The target is an acyl carrier protein from Streptomycetaceae, possibly one domain of a longer chain. Proteins of this family hold growing fatty acid and polyketide chains as they are built. The site is a mostly helical surface that mixes acidic and hydrophobic side chains.

Target sequence: MVDTTDILNTVVAIVEEVLGVAPAEVSAETSFTDDLDVDSLAMVEITVAVEDRFELTIPDDRTAGLRTVGDVVDYLADHRRP

The binder is a 120-residue nanobody, numbered sequentially along its chain.

Starting sequence: QVQLQESGGGLVQAGGSLRLSCAASGRTDNMRVMAWFRQTPGKEREFVAAIRASSNFTLYADSVKGRLTISRGNAKNTVSLQMNVLKPDDTAVYYCAARAYQPRKYVYYWGQGTQVTVSS

Backbone model:
């Protein structure tokens, strides 16, 4: 159960590294397009940063389904498990 | 550090084609995205196209879809921009860019640019 909190904190840190948005402004409910005005290039950049940090690959066709920070966290929780 | 060198720019008539190339050297193992931008005098750099380093996933600005194609080049750590049906409005300095990971931060590296001039 602890892994989901660590995943969220790590994803929030990635968003700060890529977009420059303060962690206090980002939560699991935060939408990349609606709340952070992320364009397609920025979304690819977040995706590759997530892949790099969690040492996994997100299929290019799955990226469109990752609308919120929480969607990313849920994907990682389901796919990071050994 | 990553160094980027563009080539292939020049003068072409409207309706013509050019192929730009960009080669990356230095610490290329942390590169994640390569992209092309362009700039006309007095304006900000405009996104043109991007490709992920680890896949064939590509993005394009709406203004260039169907005419410009980004792809991996023949040599390792290169990308190309095939430019077809060129218009005078495509006249600009074209920059290669790379997004690379450094500790706690992602950074862009930029080439020097290559001039593309499309005559009417």
């Amino acid at each position: 159960m602890v892994d989901t909190t660590d995943i969220l904190n790590t994803v929030v840190a990635i968003v700060e590294e890529v977009l420059g948005v303060a962690p206090a402004e980002v939560s699991a409910e935060t939408s990349f397009t609606d709340d952070l005005d992320v364009d397609s290039l920025a979304m690819v950049e977040i995706t590759v940063a997530v892949e790099d940090r969690f040492e996994l690959t997100i299929p290019d066709d799955r990226t469109a389904g990752l609308r919120t920070v929480g969607d990313v966290v849920d994907y990682l929780a389901d796919h990071r498990r050994p | 550090q990553v160094q980027l060198q563009e080539s292939g720019g020049g003068l072409v008539q409207a309706g013509g084609s050019l192929r730009l190339s960009c080669a990356a050297s230095g610490r290329t193992d942390n590169m994640r995205v390569m992209a092309w931008f362009r700039q006309t005098p007095g304006k900000e750099r405009e996104f043109v196209a991007a490709i992920r380093a680890s896949s064939n996933f590509t993005l394009y600005a709406d203004s260039v879809k169907g005419r410009l194609t980004i792809s991996r080049g023949n040599a390792k750590n290169t990308v190309s921009l095939q430019m077809n049906v060129l218009k005078p409005d495509d006249t600009a300095v074209y920059y290669c860019a790379a997004r690379a990971y450094q500790p706690r931060k992602y950074v862009y590296y930029w080439g020097q640019g290559t001039q593309v001039t499309v005559s009417s």

All structures and binding effects here are model predictions, not experimental findings. Each mutant is built on, and compared with, the incumbent, the best design so far. Mutations are always in the binder.

## Mutant 1: R52T + K105Y

These mutations remove positive charges from CDR2 and CDR3. The starting design has no reliable pose, so neither old residue has known partners. Under R52T + K105Y, predicted affinity goes down, and the start remains the incumbent. The mutant's pose is just as uncertain, so losing charge against an acidic surface is only a possible reason.

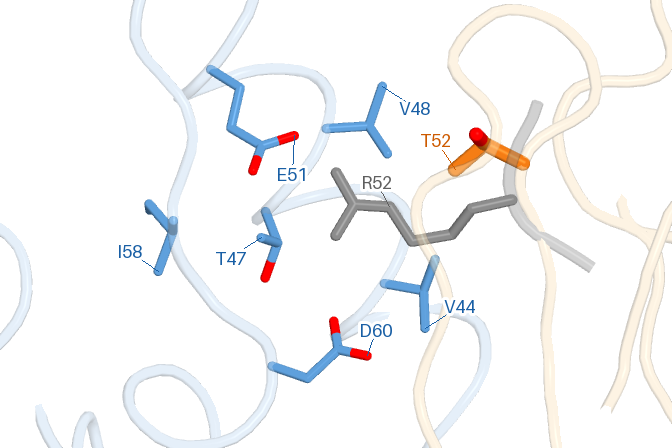
R52T near target V48, E51 and D60, with the old side chain gray, the new one orange and target residues blue. Here and below, any dashes link polar atoms that lie close in one sampled model; the text counts only contacts that most of the models share.

## Mutant 2: R32K + Y108M

R32 in CDR1 and Y108 in CDR3 also lack dependable contacts. Compared with the incumbent, this pair produces looser predicted binding and is dropped. The model still cannot place the nanobody with confidence, leaving no interface to explain the result.

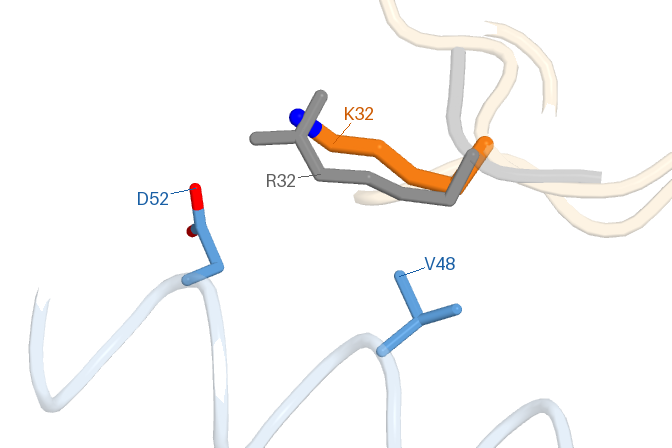
R32K with target V48 and D52.

## Mutant 3: S55T + Y108K

CDR2's S55, likewise unplaced, gains a methyl group, while Y108 becomes positively charged. Incorporating both is predicted to boost affinity, giving a new incumbent. A credible pose appears: T55 hydrogen-bonds to target D60, and K108 grazes target V18. The hydrogen bond may anchor CDR2, and lysine may suit the acidic surroundings, but their contributions cannot be separated.

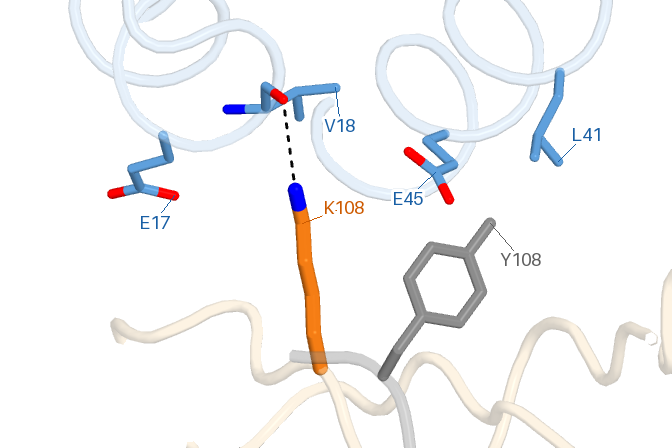
Y108K with target E17, V18, L41 and E45.

## Mutant 4: V33I + Y101I

V33 in CDR1 only brushes target V44 and V48, while Y101 in CDR3 rests against target D52. Under these mutations, modelled affinity goes up, and both are kept. I33 now packs against target V44, E45 and V48, and I101 against A49 and D52. The extra carbon at 33 plausibly fills a gap over the valines, while isoleucine at 101 may fit the helix better than a ring.

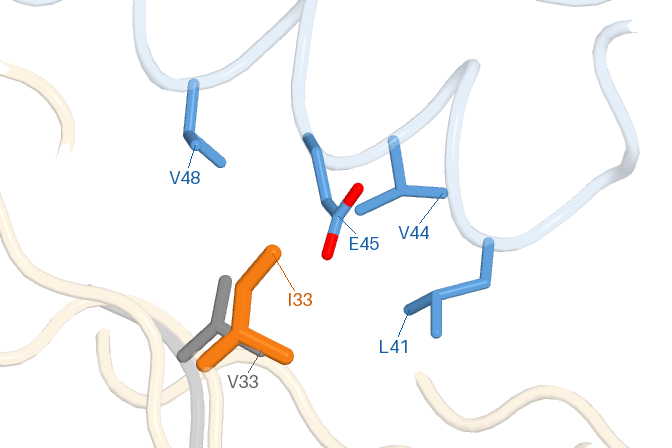
V33I with target L41, V44, E45 and V48.

## Mutant 5: R32K + R52K

Binder R32 lies against target V48 and D52, forming a salt bridge with the latter. Binder R52 lies on target V44 and V48 and bridges to E51 and D60. The two lysines produce tighter predicted binding, and this becomes the incumbent.

The salt bridges survive, though K52 leaves target V44. Binder N30 gains a hydrogen bond to target D52, and T55 settles against target D60. Slimmer side chains may let the loops sit closer. R32K was also in the unsuccessful mutant 2, so its value may depend on context.

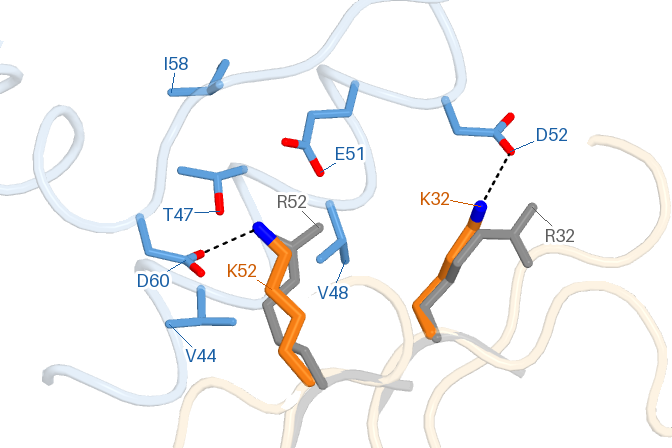
R52K and R32K with target V48, E51, D52 and D60.

## Mutant 6: P103G + K105R

In CDR3, P103 has no steady partner and K105 only skims target E17. Incorporating this pair is expected to boost affinity, and both mutations carry forward. G103 just reaches target D52, R105 still skims E17, and binder R99 loses its packing against target E45. These contacts do not explain the gain, though glycine may relax the loop.

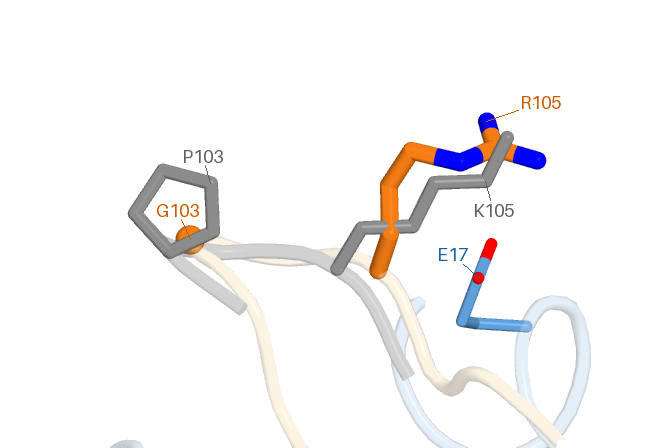
K105R and P103G with target E17.

## Mutant 7: R104K + Y106G

CDR3's R104 leans on target R53 despite their like charges. Y106 packs against target E17, V18 and E45, hydrogen-bonds to E45, and makes a backbone hydrogen bond to E17. Under these mutations, predicted affinity falls sharply, and the incumbent stays.

K104 behaves much like the arginine, but G106 keeps only the backbone bond, and binder K32 loses its packing on target D52. The missing ring is the likeliest cause.

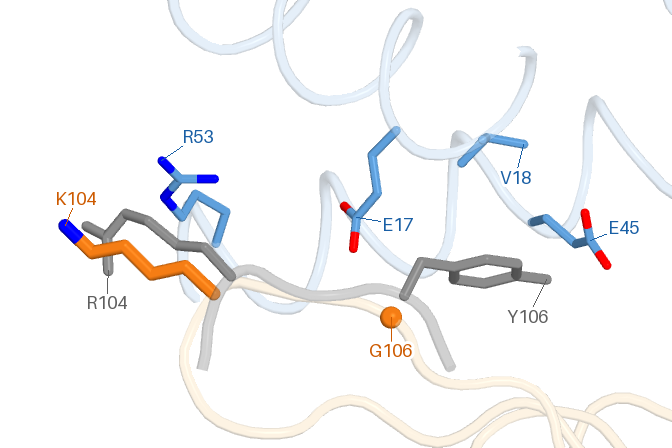
Y106G and R104K with target E17, V18, E45 and R53.

## Mutant 8: A50L + R99N

A50 in CDR2 lightly touches target L41, and R99 in CDR3 forms a salt bridge with target E45. This mutant produces looser computed binding and is set aside.

L50 reaches target V44, but N99 hardly meets E45, which pairs with binder K108 instead. Binder T55 loses target D60, and L59 loses target L41. Since the acid finds another partner, crowding of CDR2 by leucine may be the larger problem.

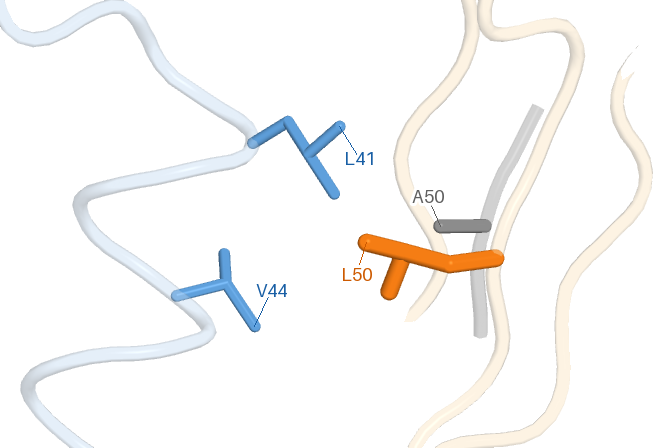
A50L with target L41 and V44.

## Mutant 9: K52L + Y106W

Binder K52 bridges to target E51 and D60 while lying on V48, and Y106 spans target E17, V18 and E45. Incorporating these mutations is predicted to reduce affinity, so neither is kept.

L52 retains V48 but cannot form salt bridges. W106 extends to target V48 and A49 but lacks the hydrogen bond to E45, and binder I33 comes off target V44 and V48. The added hydrophobic surface apparently does not repay these losses.

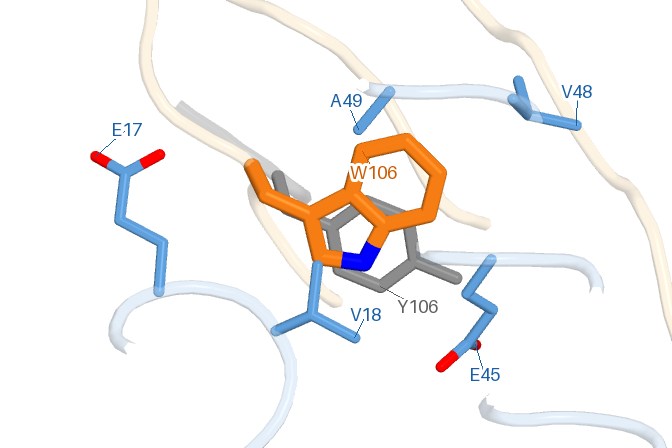
Y106W with target E17, V18, E45, V48 and A49.

## Mutant 10: K52R + R104A

K52, the partner of target E51 and D60, reverts to arginine, while R104 gives up the side chain beside target R53. Under this pair, predicted affinity goes down, and the incumbent holds.

R52 keeps the salt bridges and regains target V44, while A104 leaves R53 and only brushes target E17. Removing a like-charge contact sounds helpful, but its packing may be useful, or lysine may simply fit 52 better.

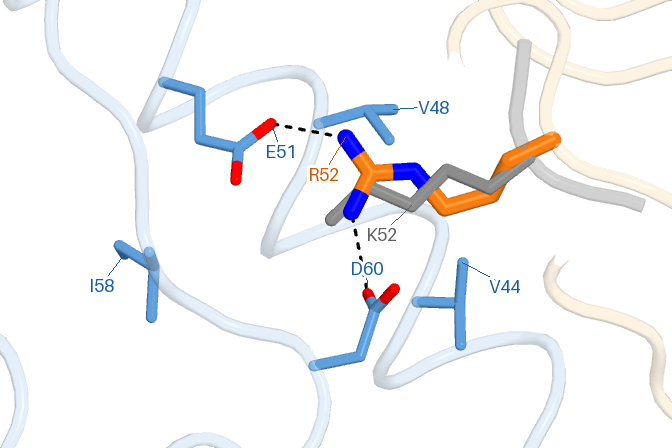
K52R with target V44, V48, E51 and D60.

## Mutant 11: F57Y + R104W

F57 in CDR2 rests on target D60, and R104 on target R53. Compared with the incumbent, the new aromatics produce looser modelled binding and are discarded.

Y57 keeps the D60 contact without adding a hydrogen bond, and W104 only grazes target E17 and R53. Binder Y106 loses its hydrogen bond to target E45, suggesting that tryptophan may disturb CDR3.

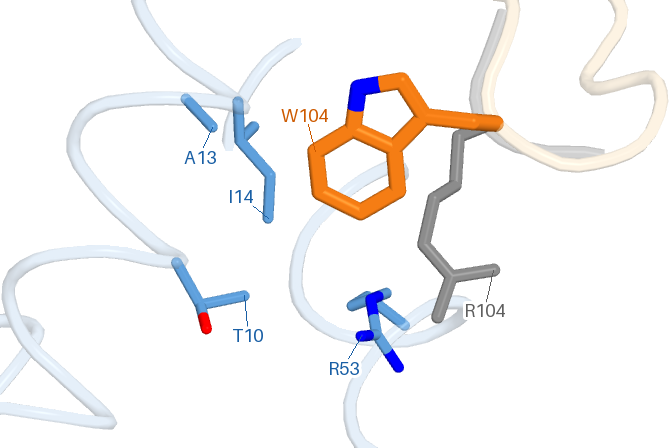
R104W with target T10, A13, I14 and R53.

## Mutant 12: F57L + R99Y

These mutations replace the ring against target D60 and the arginine paired with target E45. Incorporating them is predicted to leave affinity about the same, so the incumbent stays.

L57 still packs on D60, and Y99 lies against E45, whose salt bridge passes to binder K108. That handover may cover for the lost arginine, and position 57 seems not to need a ring.

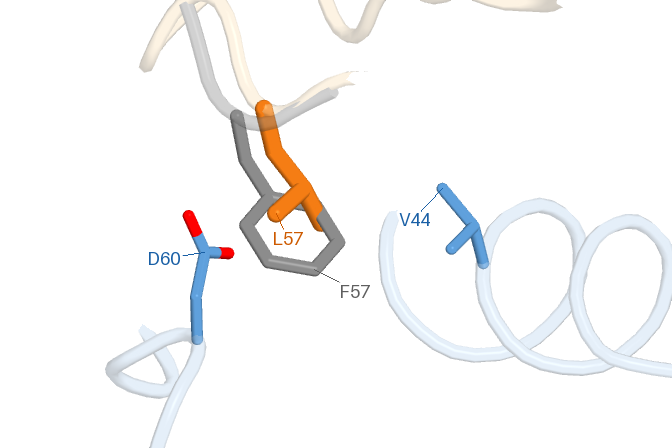
F57L with target V44 and D60.

## Mutant 13: L59M + R105S

L59 in CDR2 sits against target S40, L41 and V44, while R105 skims target E17. Under these mutations, expected affinity goes down, and they are dropped.

M59 loses S40, and binder I33 shifts from target V48 toward L41. S105 still skims E17, now without a charge. Either looser packing or weaker attraction to the acidic surface could be responsible.

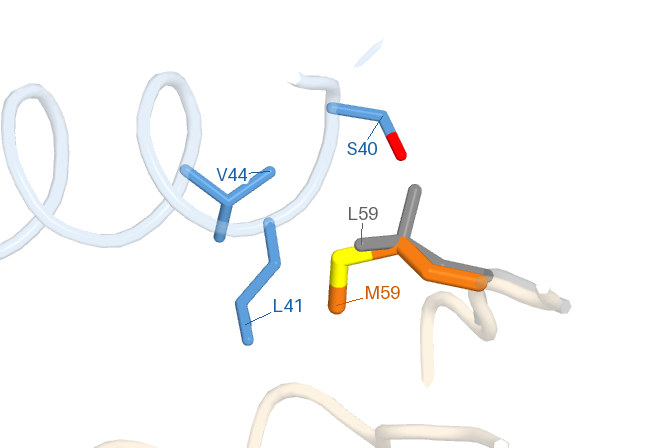
L59M with target S40, L41 and V44.

## Mutant 14: R104Y + Y106N

R104 contacts target R53, and Y106 covers target E17, V18 and E45. Changing both produces looser predicted binding, leaving the incumbent in place.

Y104 packs against R53 without the like charge. N106 holds on to E17 but loses V18 and E45, probably because it is too short to span them.

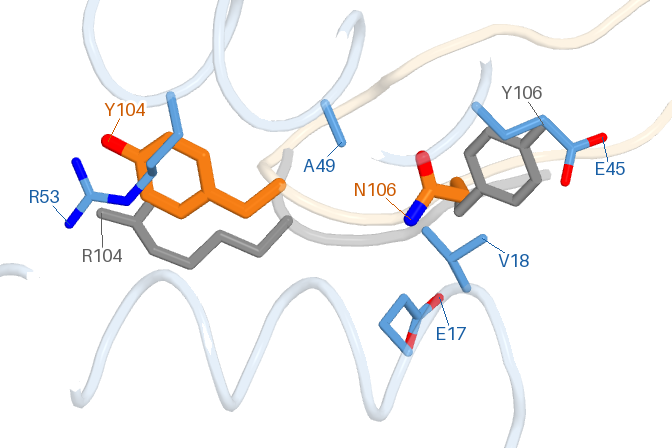
Y106N and R104Y with target E17, V18, E45 and R53.

## Mutant 15: R105F + Y106F

R105, at the edge of target E17, loses its charge, and Y106, hydrogen-bonded to target E45, loses its hydroxyl. Incorporating these mutations is predicted to reduce affinity, and neither carries forward.

F105 only grazes E17. F106 keeps the backbone bond and packs on target V18, E45 and V48, but cannot hydrogen-bond to E45. The hydroxyl probably matters, although the lost charge may contribute.

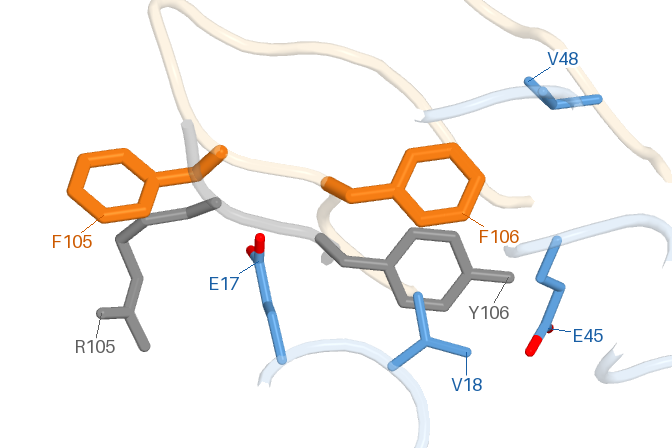
Y106F and R105F with target E17, V18, E45 and V48.

## Mutant 16: R104Y + Y106D

Tyrosine again replaces the arginine beside target R53, while aspartate replaces the ring between target E17 and E45. Under this pair, predicted affinity drops steeply, and the mutant is rejected.

Y104 leaves R53, and D106 makes only faint contact with target E17 and V18, losing even the backbone bond. Mutant 14 differs only at 106, so the extra damage belongs to aspartate, most likely through repulsion from the glutamates.

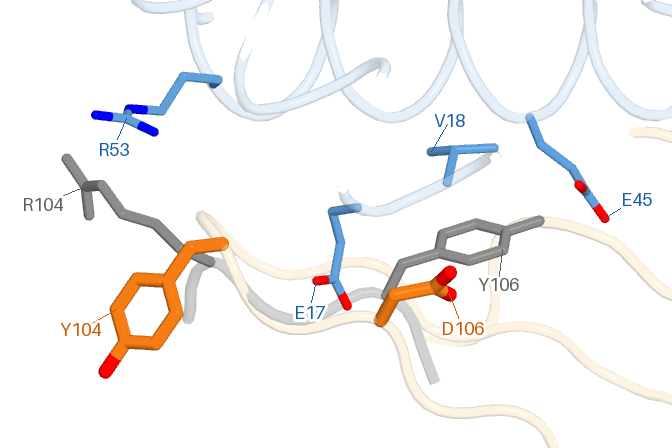
Y106D and R104Y with target E17, V18, E45 and R53.

## Mutant 17: K32M + I101R

K32 forms a salt bridge with target D52 and lies on V48, while I101 packs against target A49 and D52. This mutant produces looser computed binding than the incumbent and is not kept.

M32 preserves the packing, and R101 takes over the salt bridge but loses A49. Binder L59 slips off target V44, and Y106 off target V18. Moving the charge seems to cost fit elsewhere.

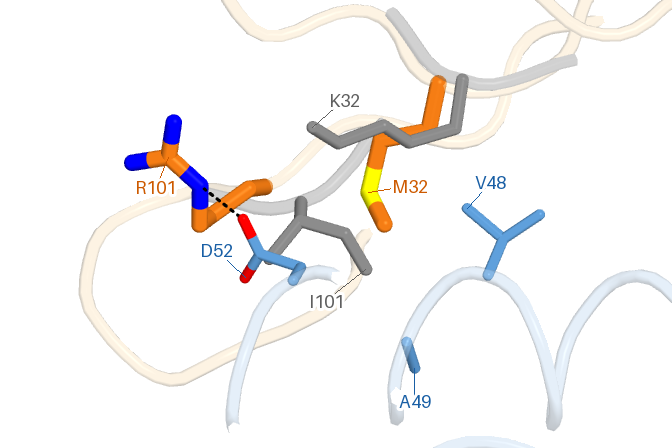
K32M and I101R with target V48, A49 and D52.

## Mutant 18: N56G + A100V

Neither N56 in CDR2 nor A100 in CDR3 has a steady target contact. Incorporating these mutations is predicted to reduce affinity, so the incumbent stands.

The new residues make no steady contact either, but binder Y106 shifts its hydrogen bond to the backbone of target E45. A change in loop shape is possible, though the contacts offer no firm explanation.

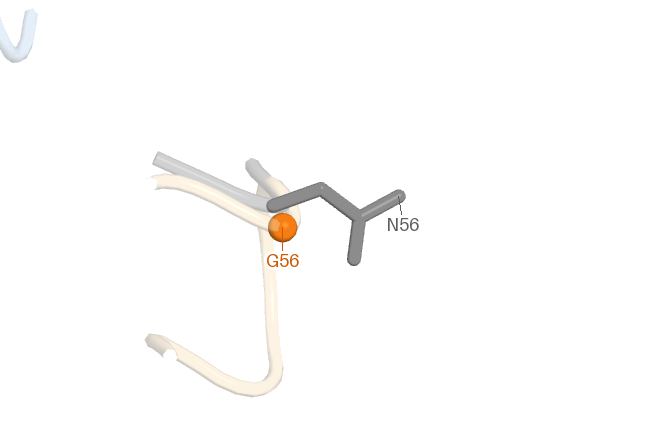
N56G, with no target residue close enough to be drawn.

## What this target wants

The best design is mutant 6, carrying R32K + V33I + R52K + S55T + Y101I + P103G + K105R + Y108K. Its predicted binding is far better than the start's, and its modelled interface is confident.

Final sequence: QVQLQESGGGLVQAGGSLRLSCAASGRTDNMKIMAWFRQTPGKEREFVAAIKASTNFTLYADSVKGRLTISRGNAKNTVSLQMNVLKPDDTAVYYCAARAIQGRRYVKYWGQGTQVTVSS

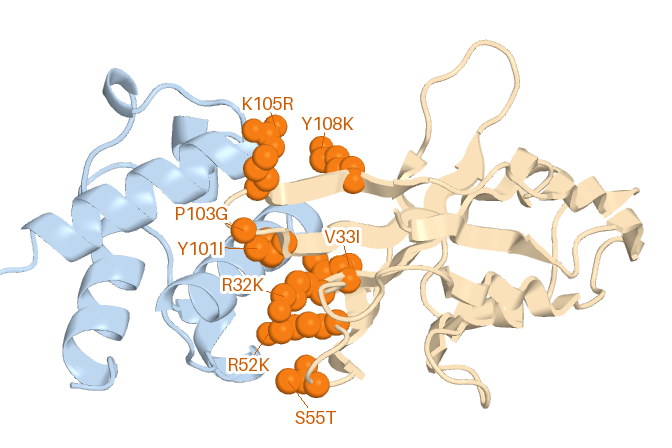
The final complex, with the target pale blue, the binder pale orange and side chains that differ from the start as orange spheres.

The predictions favor a hydrophobic center ringed by positive charge, though paired mutations leave most individual contributions uncertain. Binder I33 and L59 cover the target's L41, V44 and V48 patch, framework F37 and F47 also meet L41, and I101 rests on target A49.

Around that center, the favored design uses lysine at 32 for target D52, lysine at 52 for target E51 and D60, and threonine at 55 to hydrogen-bond with D60. Target E45 takes a salt bridge from binder R99, for which K108 can apparently substitute. Tyrosine is preferred at 106, where it offers both a ring for packing and a hydroxyl for E45.

The predictions argue most strongly against glycine or aspartate at 106. More tentatively, they discourage bulk at 50, stripping the charge from 32, 52 or 105, and replacing R104 merely because it sits beside another arginine.